Engineer: What chemical problem does this site pose for an antibody?

Analyst: It is a mixed surface. V8, F9, L35, Y58, V60 and F82 offer hydrophobic and aromatic area, while K12 and E83 bring opposite charges and exposed backbone wants hydrogen-bond partners. A binder has to cover the greasy parts without stranding charge.

Engineer: The target is a BspA family leucine-rich repeat surface protein from Bacteria, perhaps one domain of it. These are the starting sequences, numbered sequentially along each chain.

Target: MKHKPTNVFELKELVRNEKINLGDIDTSNVGSFGLLFQNSTRKDFSGIETWGTSNVTYMVGTFSGAKHFNQDISSWDVSNVFEMSNMFLDADSFNQVVKWLGCS

Starting heavy and light chains: VH: EVQLVESGGGLVQPGKSLKLSCEASGFTSNNNNEHWVRQAPGRGLESVAYIGGIRGRKKYADAVKGRFTVSRDNAKNLLFLQMNILKSEDTAMYYCAREDGPTEYWGQGTMVTVSS VL: DIQMTQSPSSLPASLGDRVTINCQASQDVGYALNWYQQKPGKAPKLLIYYLDNLEDGVPSRFSGSGSGRDSSFTISSLESEDIGSYYCQQAKTELRTFGPGTKLEIK

Predicted complex (target, then binder):
Amino acid sequence: MKHKPTNVFELKELVRNEKINLGDIDTSNVGSFGLLFQNSTRKDFSGIETWGTSNVTYMVGTFSGAKHFNQDISSWDVSNVFEMSNMFLDADSFNQVVKWLGCS
Amino acid sequence: EVQLVESGGGLVQPGKSLKLSCEASGFTSNNNNEHWVRQAPGRGLESVAYIGGIRGRKKYADAVKGRFTVSRDNAKNLLFLQMNILKSEDTAMYYCAREDGPTEYWGQGTMVTVSS
Amino acid sequence: DIQMTQSPSSLPASLGDRVTINCQASQDVGYALNWYQQKPGKAPKLLIYYLDNLEDGVPSRFSGSGSGRDSSFTISSLESEDIGSYYCQQAKTELRTFGPGTKLEIK
């Protein structure tokens, strides 16, 4: 892992750089994914499925307006997430079956 | 139109119990996170209790743990706060609040006065 | 517990002034930071959610900004109807925490 952000603002800066592979980011110290990919132009989300999410409690608008997002994130541990409003709002390419979305 | 209406407040002696109700109307969903927030006269806002919309998890302020219980009846759109072993420091206006997406709605409050 | 502080506690200002209220959290709250207005005798009203998003129907003279621990609330040009108390609130945890409030007065 090449990057280890400690908050959502640092993580957002990293993910806005489309040359950074998402699989090179260690998310274990980030407790919020709020608005993380809001209106993102990123096309390649590979590696995001490997993110550690067990400490994340807040996912409001994480992919809101991320027009190219369509990665399978069923592997994410969302057991501690209490807020997911608008997580995929206007994510026009999103077409995945995510088992934990039915529980949220 | 969305509306929240609290009821059940009043004057009560220390050590007694009181149950507050909050009736919700006009919401399109009934799996919303809900809150009880209080404000002592001339003081700021203090969260008292939380009940989660998805999993029904309950959380309480330290000052009320073991004395207050939040519950709801989704079929009747009612949120409750059971207040046991009331103390003078529980004197406050009690508001209910309900999240609706990124926003939230508040009732106008019901006054609880704990006095001998 | 996430503790919230606000400054100033009382803010006398003149009509037309630019007003800024600051809020600090004891730990990072990300975008989970809201601002409320409470007019005397009324229930609190949400003005700003997710750090800097304006609630529907709230005048554009109100704005929010900041980062994980430090946020601010600004009224670009104070109007007489803006009298009241203002509270920041963290929404990162299930049980939310309010700042102690700022009483805004027209001098």

Analyst: I mark antibody residues as heavy or light. Both the structures and the binding outcomes here are computational estimates drawn from predicted interfaces; none of it has been measured. In the starting model, light Y31, Y50 and L51 cover much of the hydrophobic area, heavy N33 hydrogen-bonds to target E83, and heavy R55 reaches the target backbone at V78 and V81.

Engineer: Start with CDR-L3. What does the light K92F substitution do?

Analyst: It is predicted to improve binding by a large margin, and it becomes the running best. Light K92 makes only slight contact with target T57 and F82, whereas light F92 sits against G31, S32 and Y58. A neutral, hydrophobic side chain probably suits Y58 better than a charged one.

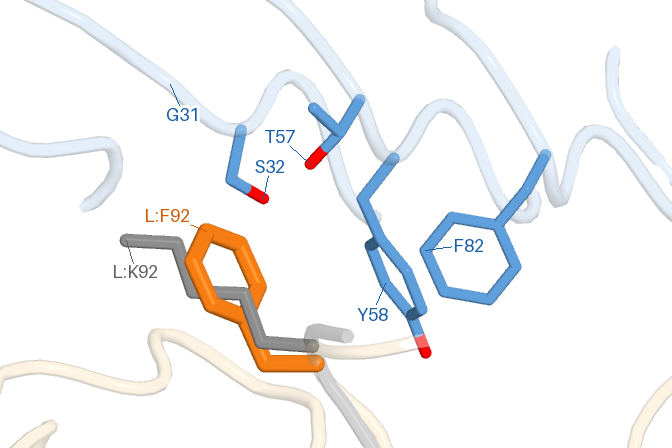
Light K92F, with the old side chain in gray, the new one in orange and target residues including Y58, G31 and S32 in blue. Each close-up shows one of several predicted models, with close polar atoms joined by dashes; the text goes by what most predictions agree on, which may be fewer bonds.

Engineer: And its neighbour, light A91I?

Analyst: This variant ranks far lower, so light A91 stays. Light I91 gains a firmer contact with target Y58, but light F92 loses its own contact there. The bulkier side chain may be crowding F92 out.

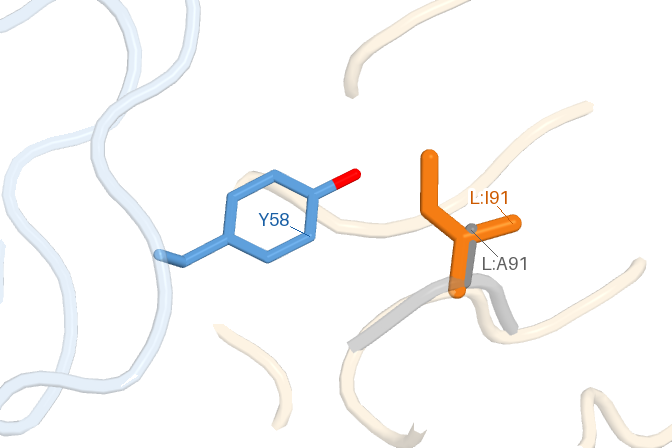
Light A91I in CDR-L3, shown with target Y58.

Engineer: On the other side of F92, what about light T93V?

Analyst: It underperforms the running best in silico and is not kept. Both threonine and valine only graze target F82, so the direct contact explains nothing. Light F92 does lose its contact with Y58, which may be part of the cost.

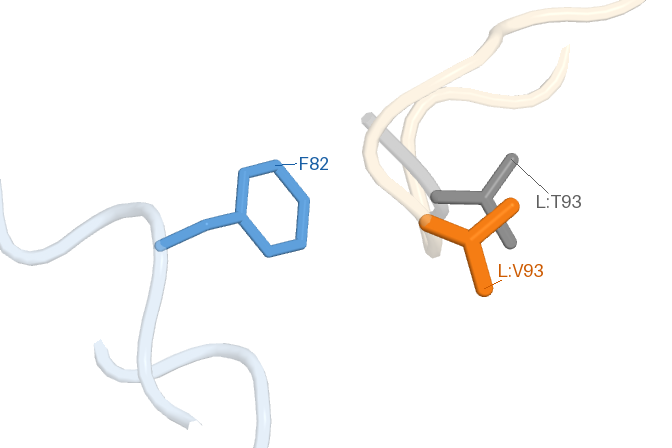
Light T93V in CDR-L3, shown with target F82.

Engineer: Moving to CDR-L1, how does light G30D fare?

Analyst: It is predicted to impair binding badly, and the glycine stays. That happens even though light D30 touches target V8 and hydrogen-bonds to S32, where G30 has only faint contact with V8 and F9. Perhaps this tight spot has little room for any side chain.

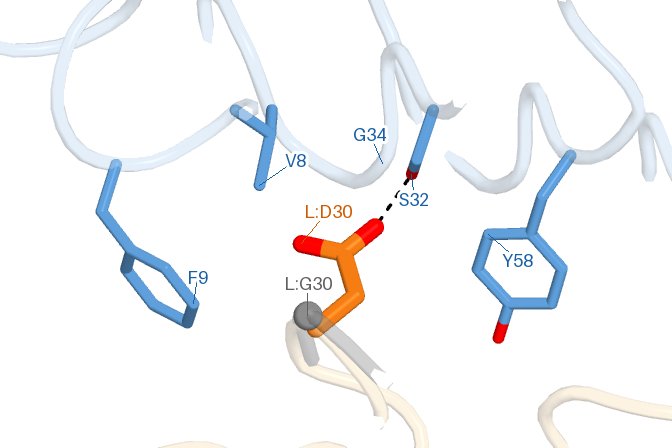
Light G30D in CDR-L1, shown with target residues including V8, F9 and S32.

Engineer: In CDR-L2, light L51Y?

Analyst: The modelled interaction gets weaker, and light L51 is retained. Tyrosine still rests on target F9, light D28 newly touches F9, and the backbone of light G30 gains a hydrogen bond to S32. These contacts don't explain the drop.

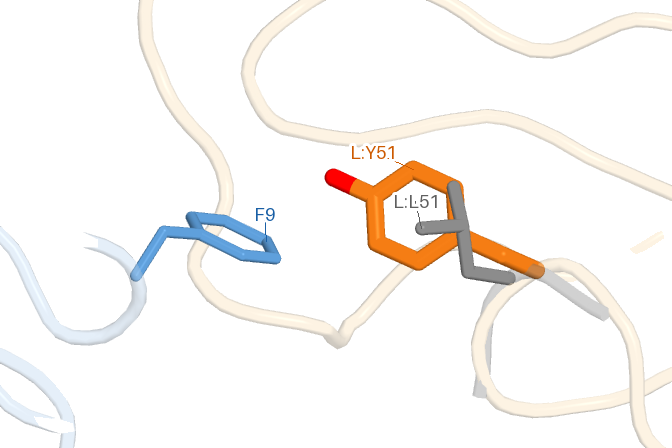
Light L51Y in CDR-L2, shown with target F9.

Engineer: Back in CDR-L1, light A32M?

Analyst: It ranks far below the running best and is dropped. Light A32 lies against target Y58; with methionine, the prediction no longer settles on a trustworthy placement, so its new contacts can't be read. The longer side chain is likely too large for this position.

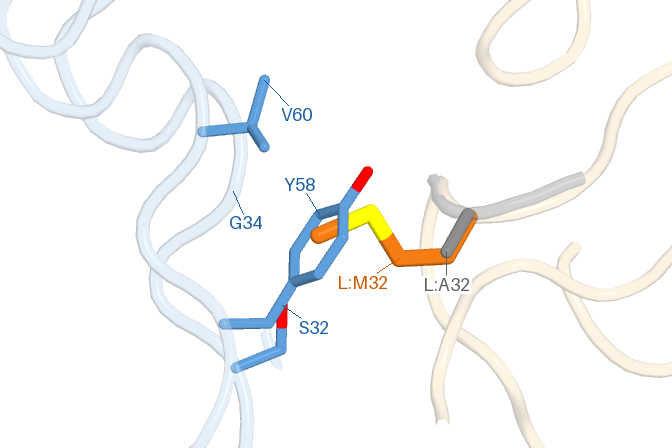
Light A32M laid onto the earlier design's pose, shown with target residues including Y58, G34 and V60.

Engineer: Next to it, light Y31H?

Analyst: This one underperforms in silico, so the tyrosine stays. Light Y31 covers target V8, F9, K12 and L35. Light H31 keeps F9 and L35 and hydrogen-bonds to the backbone of G34, but gives up V8 and K12. A smaller, more polar ring probably covers this patch less well.

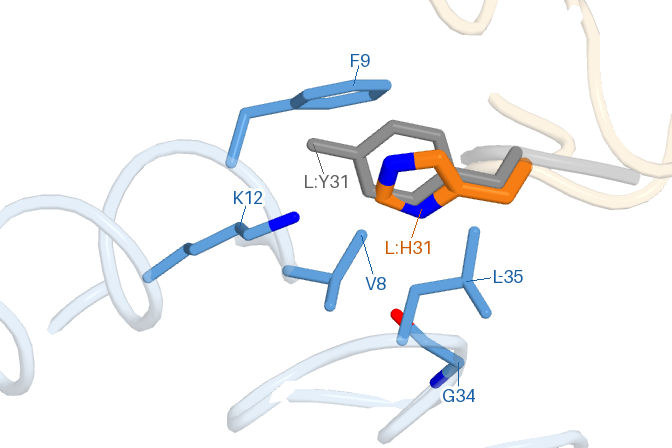
Light Y31H in CDR-L1, shown with target residues including V8, F9, K12 and L35.

Engineer: Now the heavy chain. What of heavy E99T in CDR-H3?

Analyst: It outperforms the previous design in silico and becomes the running best, alongside light K92F. Heavy E99 places a negative charge close to target E83, which is also negative; heavy T99 makes only light contact there. Relief of that repulsion is the likely reason.

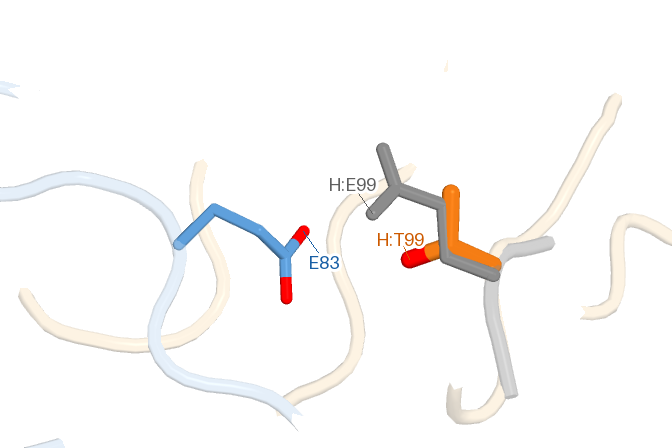
Heavy E99T in CDR-H3, shown with target E83.

Engineer: Does light F92L change anything on this new background?

Analyst: It ranks about level, so phenylalanine is kept. Light L92 still touches target Y58 and its backbone hydrogen-bonds to T57, while the contacts with G31 and S32 go. Elsewhere, light D28 reaches N7. Either hydrophobic side chain seems to serve here.

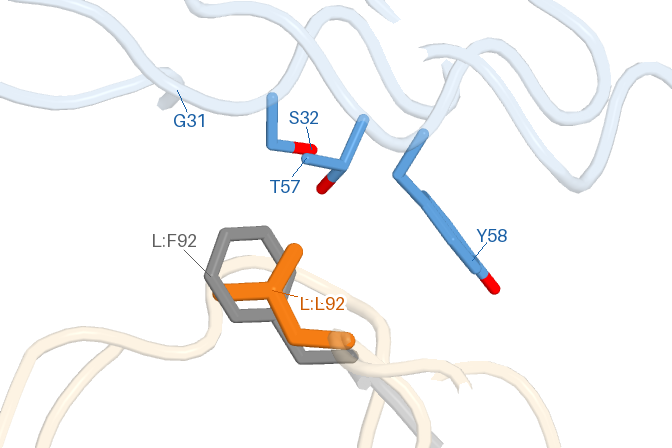
Light F92L in CDR-L3, shown with target G31, S32, T57 and Y58.

Engineer: And heavy G52S in CDR-H2?

Analyst: This variant ranks lower and is set aside. Neither glycine nor serine makes a steady contact with the target, but heavy I54, nearby in the same loop, loses its contact with target S104. The effect may be indirect, with the added side chain shifting the loop.

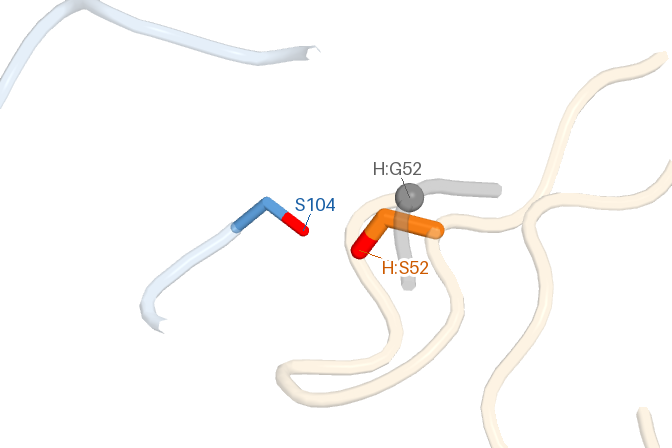
Heavy G52S in CDR-H2, shown with target S104.

Engineer: Also in CDR-H2, heavy Y50L?

Analyst: It is predicted to impair binding severely, so heavy Y50 remains. Tyrosine brushes target F82, leucine makes no steady contact, and heavy I54 again loses S104. Losing the aromatic ring may matter, though such small contact changes hardly account for so large a fall.

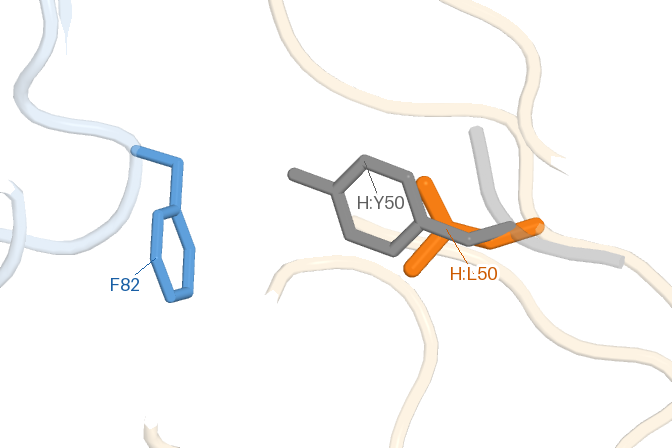
Heavy Y50L in CDR-H2, shown with target F82.

Engineer: Return to light 31. What about light Y31N?

Analyst: The modelled interaction weakens, and tyrosine is kept again. Light N31 holds target V8 and F9 and hydrogen-bonds to Y58 and the G34 backbone, but loses K12 and L35. Around it, light F92 drops G31 and S32, and heavy I54 trades S104 for M84; light Y50 gains Y58 and heavy P102 gains V60. As with histidine, the new hydrogen bonds don't seem to repay the lost aromatic bulk.

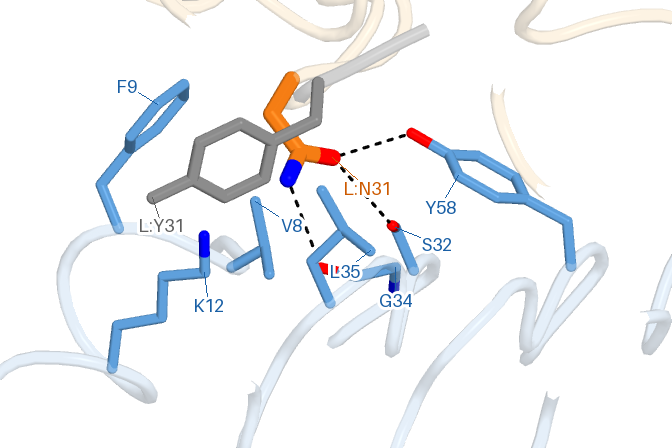
Light Y31N in CDR-L1, shown with target residues including V8, F9, K12, L35 and Y58.

Engineer: In CDR-H3, heavy G101N?

Analyst: It ranks higher and becomes the running best, joining light K92F and heavy E99T. Heavy G101 only skims target S85. Heavy N101 lies against V60, its side chain hydrogen-bonds to E83 and S85, and its backbone hydrogen-bonds to N86. A neutral, polar side chain plausibly suits this acidic, polar edge.

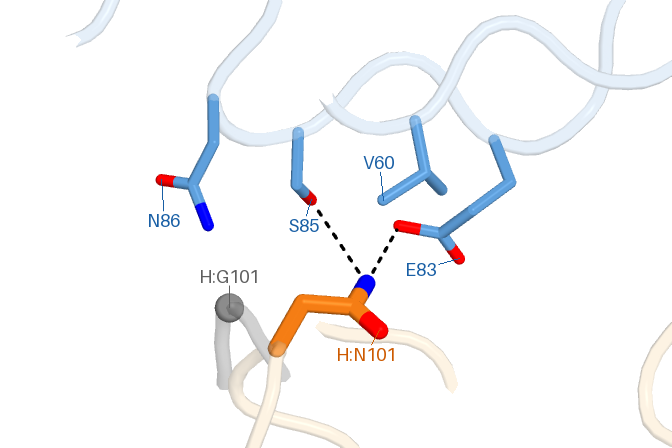
Heavy G101N in CDR-H3, shown with target V60, E83, S85 and N86.

Engineer: With that in place, what does light Y50K do in CDR-L2?

Analyst: It is predicted to weaken binding greatly, and it is rejected. Lysine touches the same target residues as tyrosine, L35 and V60, so the contact partners don't separate them. A positive charge set against two hydrophobic residues is the likelier problem.

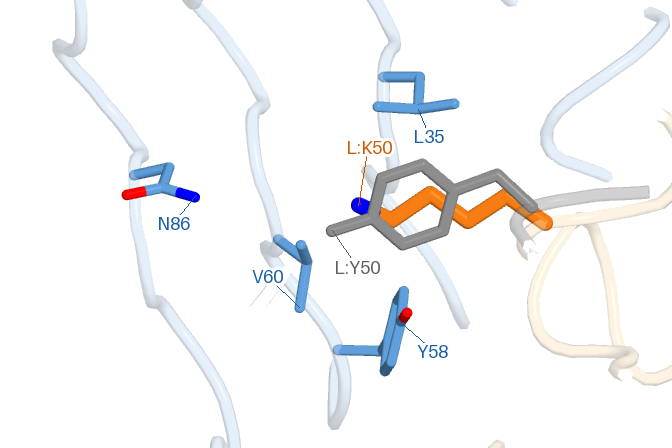
Light Y50K in CDR-L2, shown with target residues including L35 and V60.

Engineer: And light Y50P?

Analyst: It is roughly a tie with the running best, and tyrosine is retained. Proline also covers target L35 and V60. Elsewhere, heavy N33 and N101 lose their hydrogen bonds to E83, and N101 leaves V60; in exchange, N101's side chain bonds to the backbone of N86, heavy I54 meets C103 and light D28 meets F9. These gains and losses may roughly cancel.

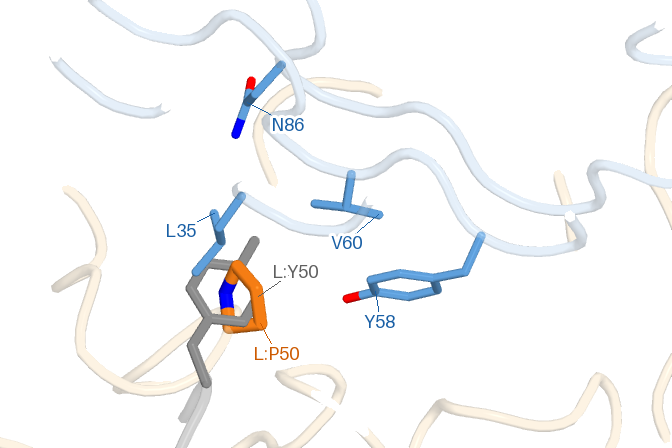
Light Y50P in CDR-L2, shown with target residues including L35 and V60.

Engineer: Light G30 again, this time as light G30S?

Analyst: It ranks far lower, so glycine holds its place. Light S30 hydrogen-bonds to target S32, as aspartate does, while light F92 loses G31. Since a small, uncharged side chain also fails, charge alone can't be the explanation; lack of room remains a reasonable guess.

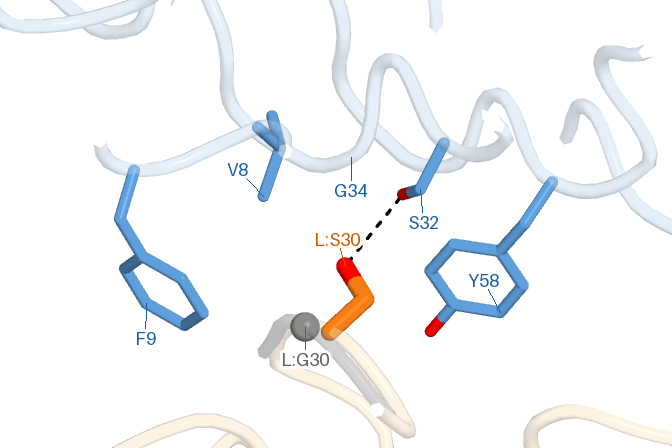
Light G30S in CDR-L1, shown with target residues including V8, F9 and S32.

Engineer: And light T93L?

Analyst: It underperforms in silico, and threonine stays. Leucine, like threonine, has only marginal contact with target F82, and no other contact change accounts for the result. Valine and leucine both lose here, so extra hydrophobicity doesn't appear to help.

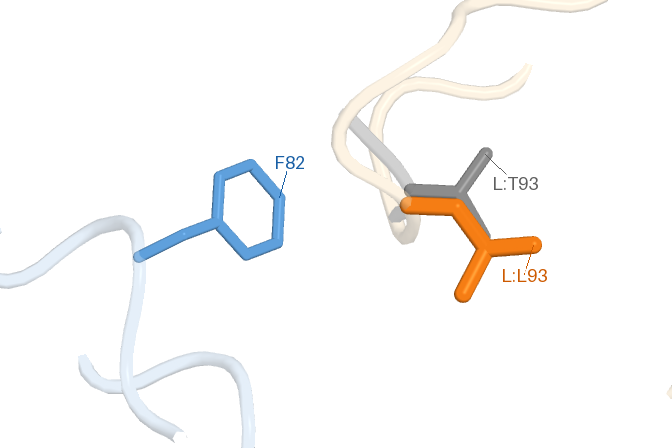
Light T93L in CDR-L3, shown with target F82.

Engineer: What about light E94D, at the next position?

Analyst: This variant ranks far below the running best and is not adopted. Both acids touch target F82 and carry the same charge. Aspartate is shorter, so reach may matter, but the listed contacts don't show why the penalty is so large.

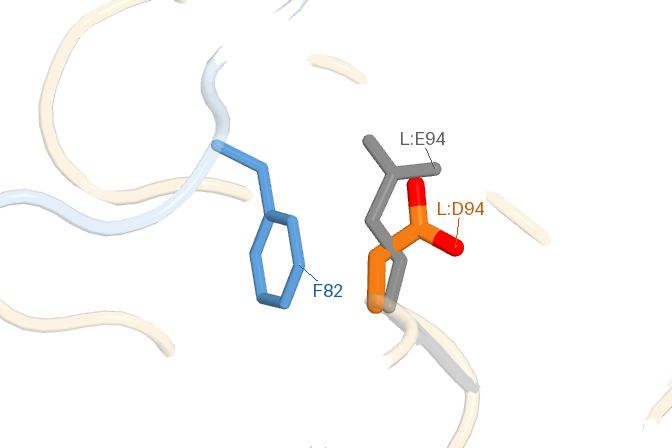
Light E94D in CDR-L3, shown with target F82.

Engineer: Where does that leave the design?

Analyst: The overall best carries light K92F, heavy E99T and heavy G101N. It ranks far higher than the starting design, and its interface is predicted with confidence. Whether it binds in reality is unknown.

Final heavy and light chains: VH: EVQLVESGGGLVQPGKSLKLSCEASGFTSNNNNEHWVRQAPGRGLESVAYIGGIRGRKKYADAVKGRFTVSRDNAKNLLFLQMNILKSEDTAMYYCARTDNPTEYWGQGTMVTVSS VL: DIQMTQSPSSLPASLGDRVTINCQASQDVGYALNWYQQKPGKAPKLLIYYLDNLEDGVPSRFSGSGSGRDSSFTISSLESEDIGSYYCQQAFTELRTFGPGTKLEIK

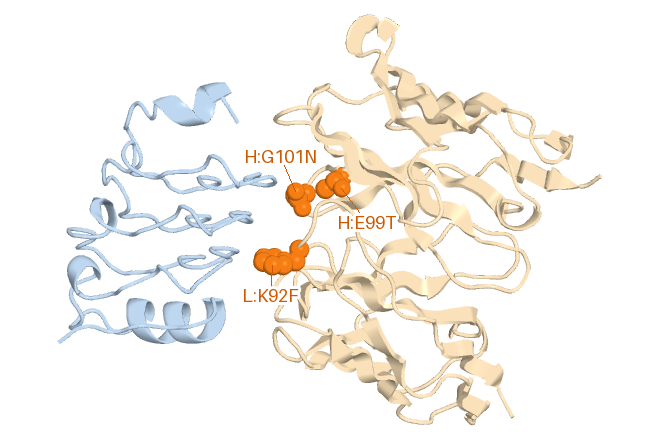
The whole final complex, with the target in pale blue, the binder in pale orange and the side chains that differ from the start as orange spheres.

Engineer: So what does this target want from a binder?

Analyst: The predictions favor a light chain that covers the hydrophobic surface and a heavy chain that meets the polar edge. At light 31 they favor tyrosine, whose broad ring spans V8, F9, K12 and L35; histidine and asparagine both rank lower. Light 92 wants a hydrophobic side chain, with phenylalanine and leucine about equal. Light 50 accepts tyrosine or proline against L35 and V60, but not lysine. Light 51 does better with leucine than tyrosine beside F9.

Engineer: And where is there little freedom?

Analyst: Light 30 favors glycine, and light 91 and 32 favor alanine over the larger side chains tried. Threonine at light 93 and glutamate at light 94 also outrank their replacements, for reasons the contacts leave unclear.

Engineer: And the heavy chain?

Analyst: Near E83, avoid another negative charge: threonine is favored over glutamate at heavy 99, and asparagine at heavy 101 adds hydrogen bonds to E83 and S85. Heavy N33 and R55 also bond to the target in the final model, though no substitution tests them. Keep heavy Y50 and G52, whose replacements rank lower despite little direct contact. Above all, don't judge a substitution by its new hydrogen bonds alone: at light 30 and light 31, variants gain them and still rank lower.